# A Nanobody Against a Methylobacterium BON Domain-Containing Protein

The target was a BON domain-containing protein, or possibly one domain of it, from an unclassified Methylobacterium.

Target sequence: MPDTLGSRMDALSERRPSAYRVLLLAKTGAVIGMVRISVQDDDEAIERAKAMVDGHAVELWDGLRFIELFRPVD

Starting nanobody: EVQLAESGGGLVEPGGSLRLSCAASGRTISDYTLGWGRQAPGKQRELVATIDPGGDTEYVDSVKGRFTISRDNAKNTVYLQMNSLKPEDTAVYYCNAFQDIEDEVGDASWGQGTQVTVSS

This is the structural model for those sequences.
Amino acid sequence: MPDTLGSRMDALSERRPSAYRVLLLAKTGAVIGMVRISVQDDDEAIERAKAMVDGHAVELWDGLRFIELFRPVD
Amino acid sequence: EVQLAESGGGLVEPGGSLRLSCAASGRTISDYTLGWGRQAPGKQRELVATIDPGGDTEYVDSVKGRFTISRDNAKNTVYLQMNSLKPEDTAVYYCNAFQDIEDEVGDASWGQGTQVTVSS
Repeated sequence: MPDTLGSRMDALSERRPSAYRVLLLAKTGAVIGMVRISVQDDDEAIERAKAMVDGHAVELWDGLRFIELFRPVD
Repeated sequence: EVQLAESGGGLVEPGGSLRLSCAASGRTISDYTLGWGRQAPGKQRELVATIDPGGDTEYVDSVKGRFTISRDNAKNTVYLQMNSLKPEDTAVYYCNAFQDIEDEVGDASWGQGTQVTVSS
């Protein structure tokens, strides 16, 4: 049986740290590149993704979970 | 840039199976994270399965137990075995490949897509 304290803390904090990915999009909507970012939560990932909007729309994903699309005129 | 070509799509009855293949060229994919996504008409594109260079897989809940992603680095190919197909699996299925580089832009590509239609 899992350890109540240790397992709960590990499971909550370790599930997501390397899964955030920012997909760079051409004006056509085609994916033209991808950057993996190492951040701790959605708020940090969102700030990092917004900073990458450099003439390209970007999509932010956490593993298979879509978070948000950011467009150049944010 | 990696180029991807899907095959294996088609029309199948509910409960049937299909095996999708995706051949990569231009780059060796051994250090890429590979995946399959799908997009049904009028819906947002979704990623349904991924496999990383170490062989670790992830699936969305709606396909767990039914779909299996695998890779064959020697053939520069990724596969999706789809079993127990349902009408809601109907979509264009896209192979994808990403160079998974921390804090640096990596190569990323999606194939042209192959239609999967599950209908009685």

The site centred on a target strand running from Gly33 to Arg36, with Arg21, Leu23, Arg48 and a loop bearing Leu64 nearby. Numbering is sequential along each chain and follows no antibody scheme. Replaced residues belong to the binder, and their partners to the target. All structures and binding outcomes here were computed, and none was measured.

## Thr33 to Ile, Asp100 to Leu

Thr33, in CDR1, grazed Arg21. Asp100, in CDR3, formed salt bridges with Arg21 and Arg36 and rested against Met34. The predicted verdict was unfavorable, and the starting design remained the running best. No reliable pose emerged. Leucine cannot pair with arginine, a likely cost, though Ile33 may have contributed.

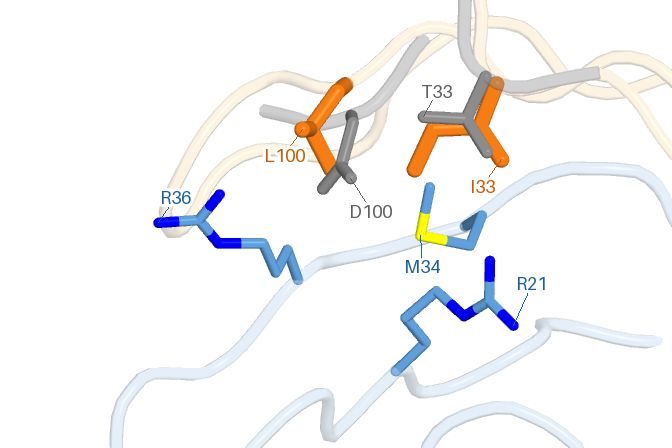
Asp100 to Leu and Thr33 to Ile near Arg21 and Arg36, with old side chains gray, new ones orange and target residues blue. In every panel, a dashed line is a polar contact in that particular model; the text counts only contacts that most of the models share.

## Tyr59 to Asp, Phe98 to Trp, Glu104 to Leu

Tyr59, in CDR2, brushed Leu64. In CDR3, Phe98 lay against Met34, and Glu104 skimmed Met34 and Val35. The modelled variant held the target less firmly. Its placement was uncertain, leaving crowding by tryptophan as only one possible cause.

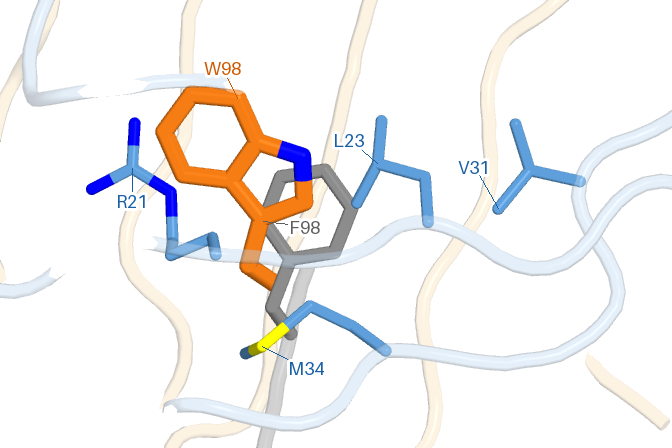
Phe98 to Trp beside Leu23 and Met34.

## Phe98 to Leu, Gly106 to Leu

Phe98 contacted Met34, to which Gly106 of CDR3 made a backbone-to-backbone hydrogen bond. Predicted binding moved downward, with no dependable pose. Glycine allows close approach and unusual backbone angles, which leucine may have prevented.

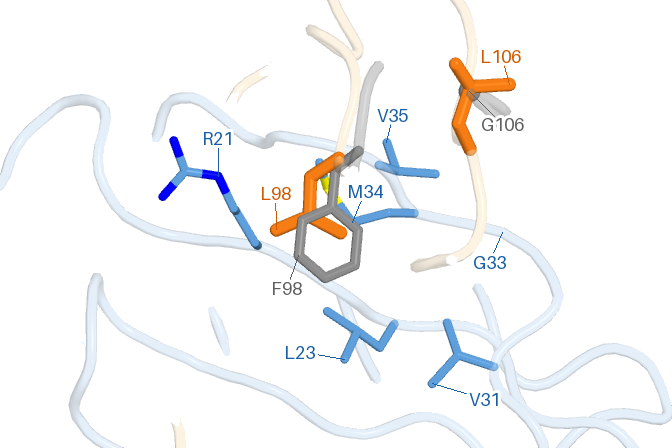
Phe98 to Leu and Gly106 to Leu near Met34, overlaid on the starting pose.

## Glu58 to Thr, Ala108 to Val

Glu58, in CDR2, leaned on Leu64, while Ala108, in CDR3, sat against Gly33 and Met34. These replacements were predicted to hinder binding. The model settled on no clear complex, so the contacts offered no explanation.

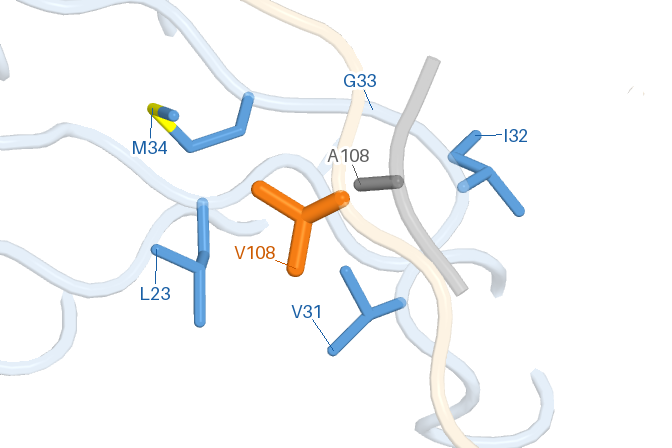
Ala108 to Val near Gly33 and Met34, overlaid on the starting pose.

## Glu58 to Tyr, Gln99 to Phe, Val105 to Tyr

Glu58 touched Leu64. In CDR3, Gln99 grazed Met34, and Val105 nestled against Leu24 and Val35. The computed verdict was unfavorable, and the pose unresolved. Three new aromatic rings may have been too bulky, but none was tested alone.

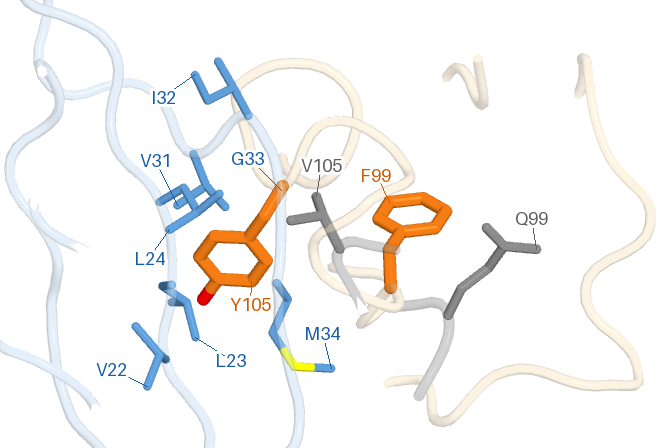
Val105 to Tyr and Gln99 to Phe near Leu24 and Met34, overlaid on the starting pose.

## Phe98 to Tyr, Asp100 to Tyr

Both original residues contacted Met34, and Asp100 also paired with Arg21 and Arg36. The variant was predicted to grip the target less firmly. It had no trustworthy pose, plausibly because the charge facing both arginines was gone.

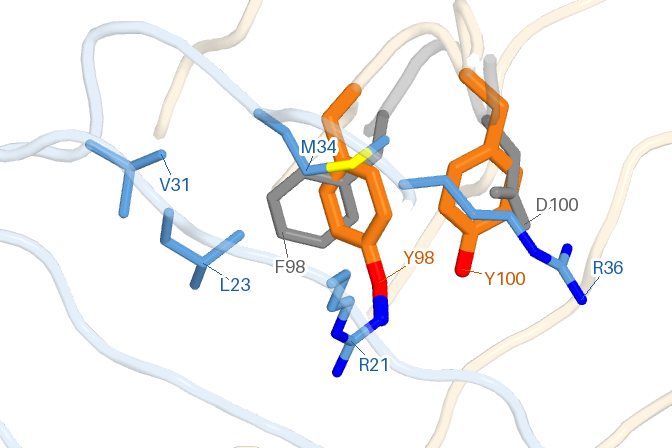
Asp100 to Tyr and Phe98 to Tyr near Arg21, Met34 and Arg36.

## Asp100 to Arg, Glu102 to Gln

Asp100 bridged Arg21 and Arg36, while Glu102, also in CDR3, formed a salt bridge with Arg36 and a hydrogen bond with Ser38. Expected binding declined, and no convincing complex formed. Removing two acids and adding a positive charge probably made this basic patch repel the loop.

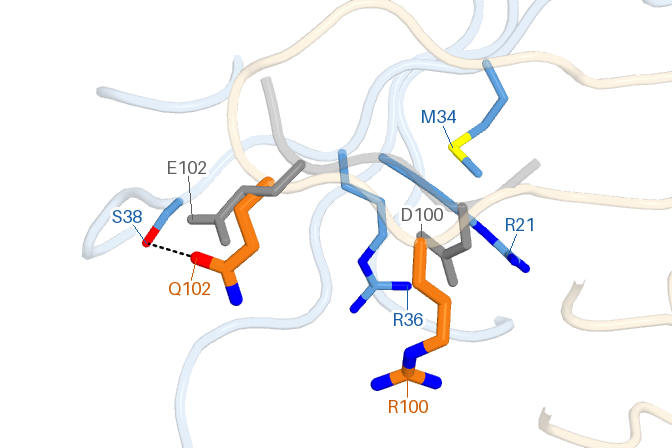
Asp100 to Arg and Glu102 to Gln near Arg21, Arg36 and Ser38.

## Glu58 to Leu, Asp100 to Tyr

Glu58 rested on Leu64, and Asp100 engaged its two arginines. This pairing hindered predicted binding and left the pose uncertain. Leucine might have suited a nonpolar neighbour, but any benefit was presumably outweighed by the missing acid at position 100.

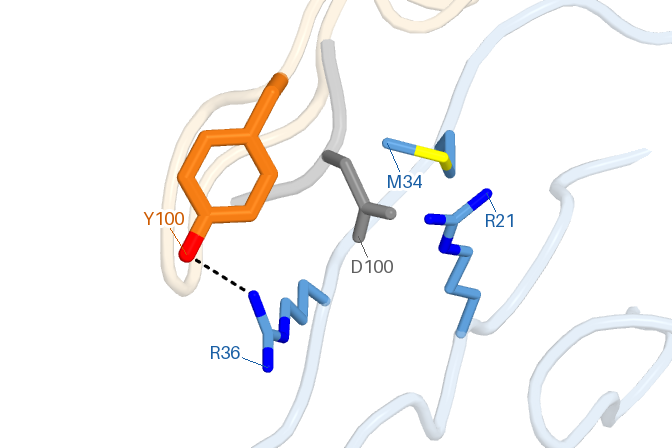
Asp100 to Tyr near Arg21, Met34 and Arg36.

## Gly106 to Glu, Ala108 to Lys

Gly106 bonded to the backbone of Met34, and Ala108 lay on Gly33 and Met34. The modelled verdict was unfavorable, so the starting design still stood. No reliable pose was found. Charged side chains may have been poorly accommodated against this largely nonpolar stretch.

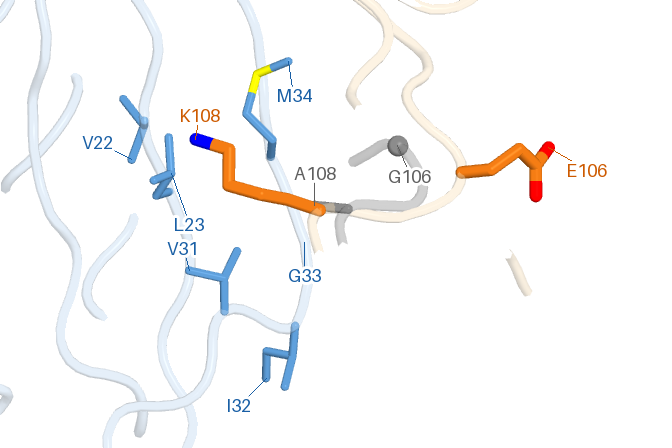
Ala108 to Lys and Gly106 to Glu near Gly33 and Met34, overlaid on the starting pose.

## Gln99 to Glu, Asp100 to Glu, Val105 to Thr

Gln99 brushed Met34, Asp100 paired with Arg21 and Arg36, and Val105 contacted Leu24 and Val35. The variant was predicted to hold the target far more firmly and became the running best.

Glu99 still only brushed Met34, and Glu100 kept both salt bridges. Thr105 retained Leu24 but exchanged Val35 for Gly33. Elsewhere, Glu58 gained a salt bridge with Arg16, Phe98 reached Leu23, and Glu102 bonded to the backbone of Ser38. Glutamate's extra methylene may have let the loop settle while preserving its charge pairs, although no single replacement could be credited.

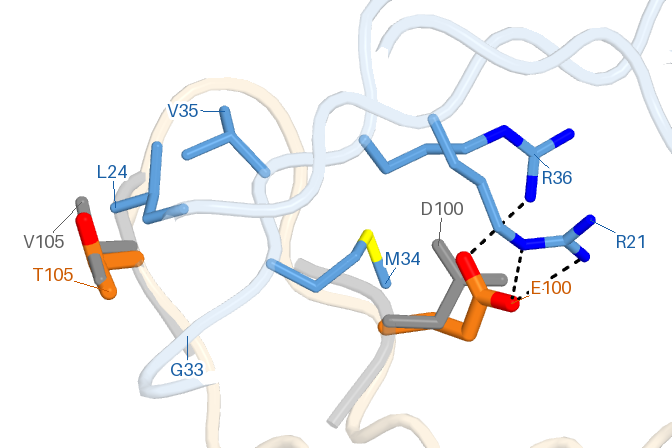
Asp100 to Glu and Val105 to Thr near Arg21, Leu24, Gly33 and Arg36.

## Glu58 to Tyr, Glu99 to Leu, Asp103 to Ser

Glu58 now contacted Arg16 and Leu64, and Glu99 grazed Met34. Asp103, in CDR3, made a backbone hydrogen bond with Arg36 and a salt bridge with Arg48. Predicted binding fell steeply from the running best, and the pose became unreliable. Losing three acids, two of them paired with arginines, was a likely cause.

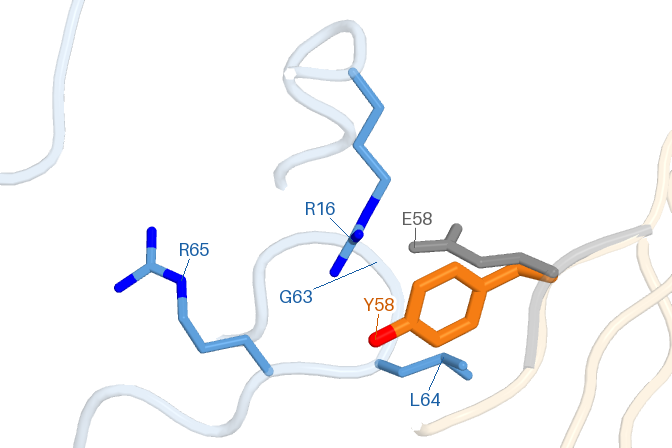
Glu58 to Tyr near Arg16 and Leu64, overlaid on the earlier design's pose.

## Glu58 to Pro, Glu100 to Lys, Ile101 to Asn

Glu58 paired with Arg16, and Glu100 with Arg21 and Arg36. Ile101, in CDR3, bonded backbone to backbone with Arg36. The replacements greatly hindered modelled binding, leaving no credible pose. Lysine probably faced repulsion from the arginines, consistent with the earlier Arg100 variant.

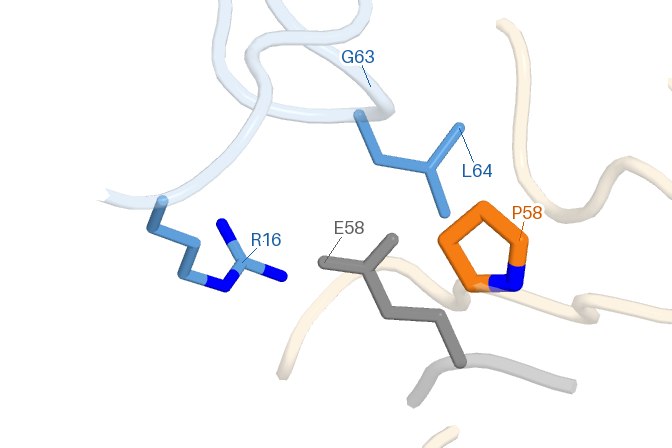
Glu58 to Pro near Arg16 and Leu64.

## Thr33 to Val, Glu58 to Pro, Tyr59 to Phe

Thr33 skimmed Arg21 and Tyr59 skimmed Leu64, while Glu58 engaged Arg16 and Leu64. The predicted verdict was unfavorable, and the running best was retained.

Val33 and Phe59 kept their light contacts, but Pro58 lost the salt bridge and only grazed Leu64, which probably explained the decline. Because this variant kept a pose, proline alone seemed insufficient to explain the preceding, larger loss.

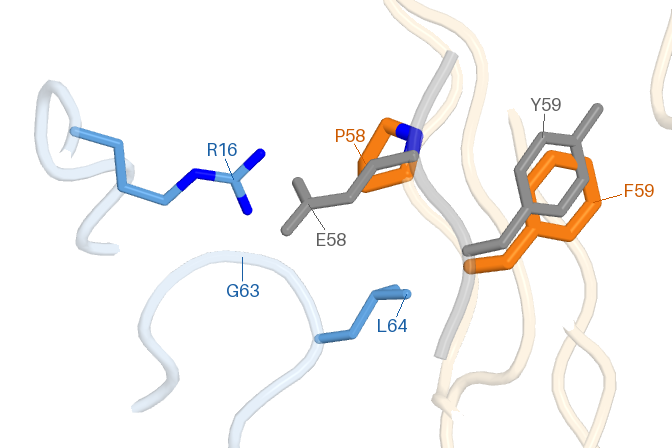
Glu58 to Pro and Tyr59 to Phe near Arg16 and Leu64.

## Phe98 to Met, Ile101 to Arg

Phe98 lay against Leu23 and Met34, and Ile101 bonded to the backbone of Arg36. The computed variant held the target more firmly and became the running best.

Met98 kept Met34 and traded Leu23 for Arg21. Its flexible chain may have fitted where leucine and the larger aromatics did not, though none was tested alone. Arg101 preserved the backbone bond, so its charge was presumably directed away from the target's arginines.

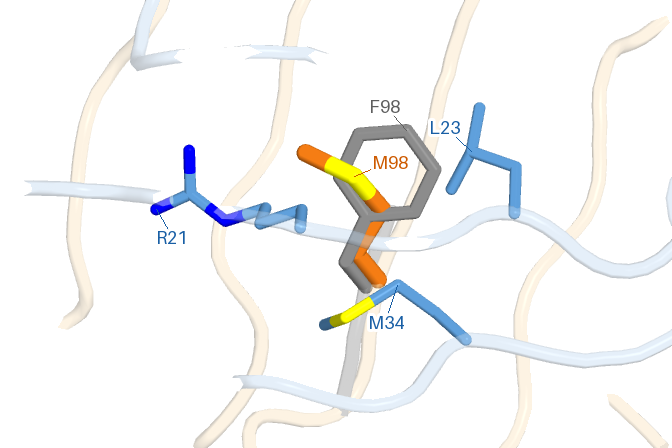
Phe98 to Met near Arg21, Leu23 and Met34.

## Thr50 to Trp, Arg101 to Asp, Gly106 to Thr

Thr50, in CDR2, touched Leu64, while Arg101 and Gly106 made backbone bonds with Arg36 and Met34, respectively. Predicted binding dropped sharply, and the variant was set aside. No dependable pose remained. As before, a side chain at position 106 may have disrupted strand pairing, though the other replacements could also have mattered.

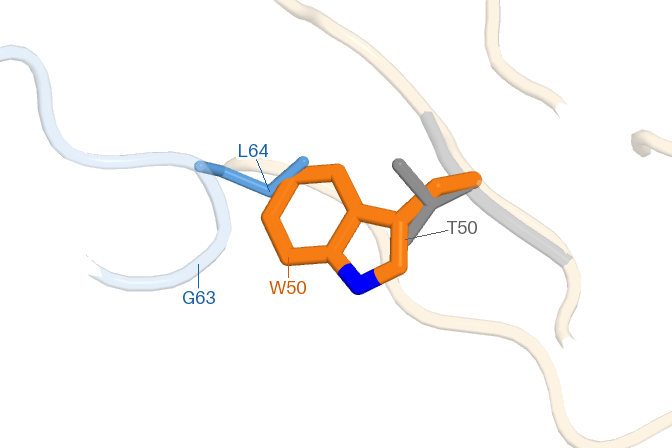
Thr50 to Trp near Gly63 and Leu64, overlaid on the earlier design's pose.

## Thr57 to Ile, Ala108 to Tyr

Thr57, in CDR2, had no persistent target contact, and Ala108 now touched only Gly33. These replacements helped predicted binding and were carried forward.

Ile57 likewise made no lasting contact, whereas Tyr108 spread across Leu23, Val31, Gly33 and Met34. The binder's Thr105 again touched Gly33, while its Leu47, Thr50 and Trp110 lost contact with Trp61, Leu64 and Val31, respectively. The broad ring probably covered this nonpolar patch as valine and lysine could not, although an indirect effect of Ile57 remained possible.

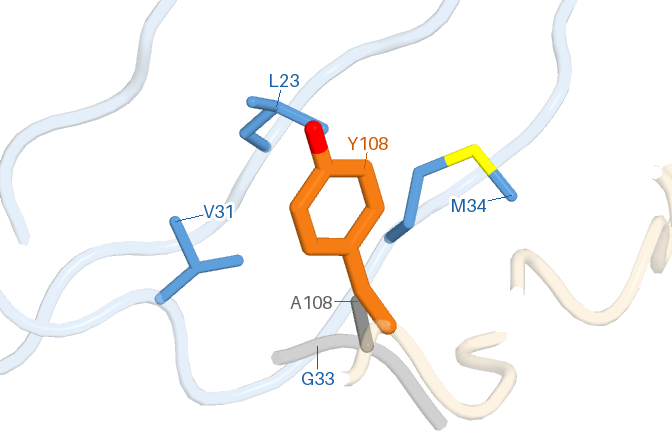
Ala108 to Tyr against Leu23, Val31, Gly33 and Met34.

## What the Predictions Favored

The last variant was the best overall, with a confidently modelled interface and far better predicted binding than the starting design. It carried Ile57, Met98, Glu99, Glu100, Arg101, Thr105 and Tyr108.

Final nanobody: EVQLAESGGGLVEPGGSLRLSCAASGRTISDYTLGWGRQAPGKQRELVATIDPGGDIEYVDSVKGRFTISRDNAKNTVYLQMNSLKPEDTAVYYCNAMEEREDETGDYSWGQGTQVTVSS

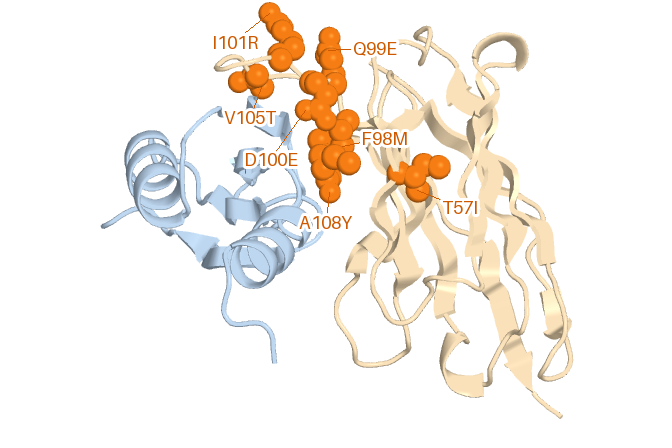
The final complex, with the target pale blue, the binder pale orange and replaced side chains as orange spheres.

The predictions favored a CDR3 paired with the target's strand, through backbone bonds from binder positions 101 and 103 to Arg36 and from Gly106 to Met34. Acids met the surrounding arginines: Glu100 paired with Arg21 and Arg36, and Asp103 with Arg48. Glu102 supplied hydrogen bonds to Ser38.

Beside these polar contacts, the best design placed flexible Met98 against Arg21 and Met34, small Thr105 against Gly33, and aromatic Tyr108 over the nonpolar patch. The binder's Leu47, Glu58 and Val60 gathered around the target's Leu64.

Since replacements always came in groups, these preferences remained inferences. The changes to avoid, each of which accompanied weaker predicted binding whenever tried, were a neutral or positive residue at position 100, any side chain at position 106, and loss of the glutamate at position 58.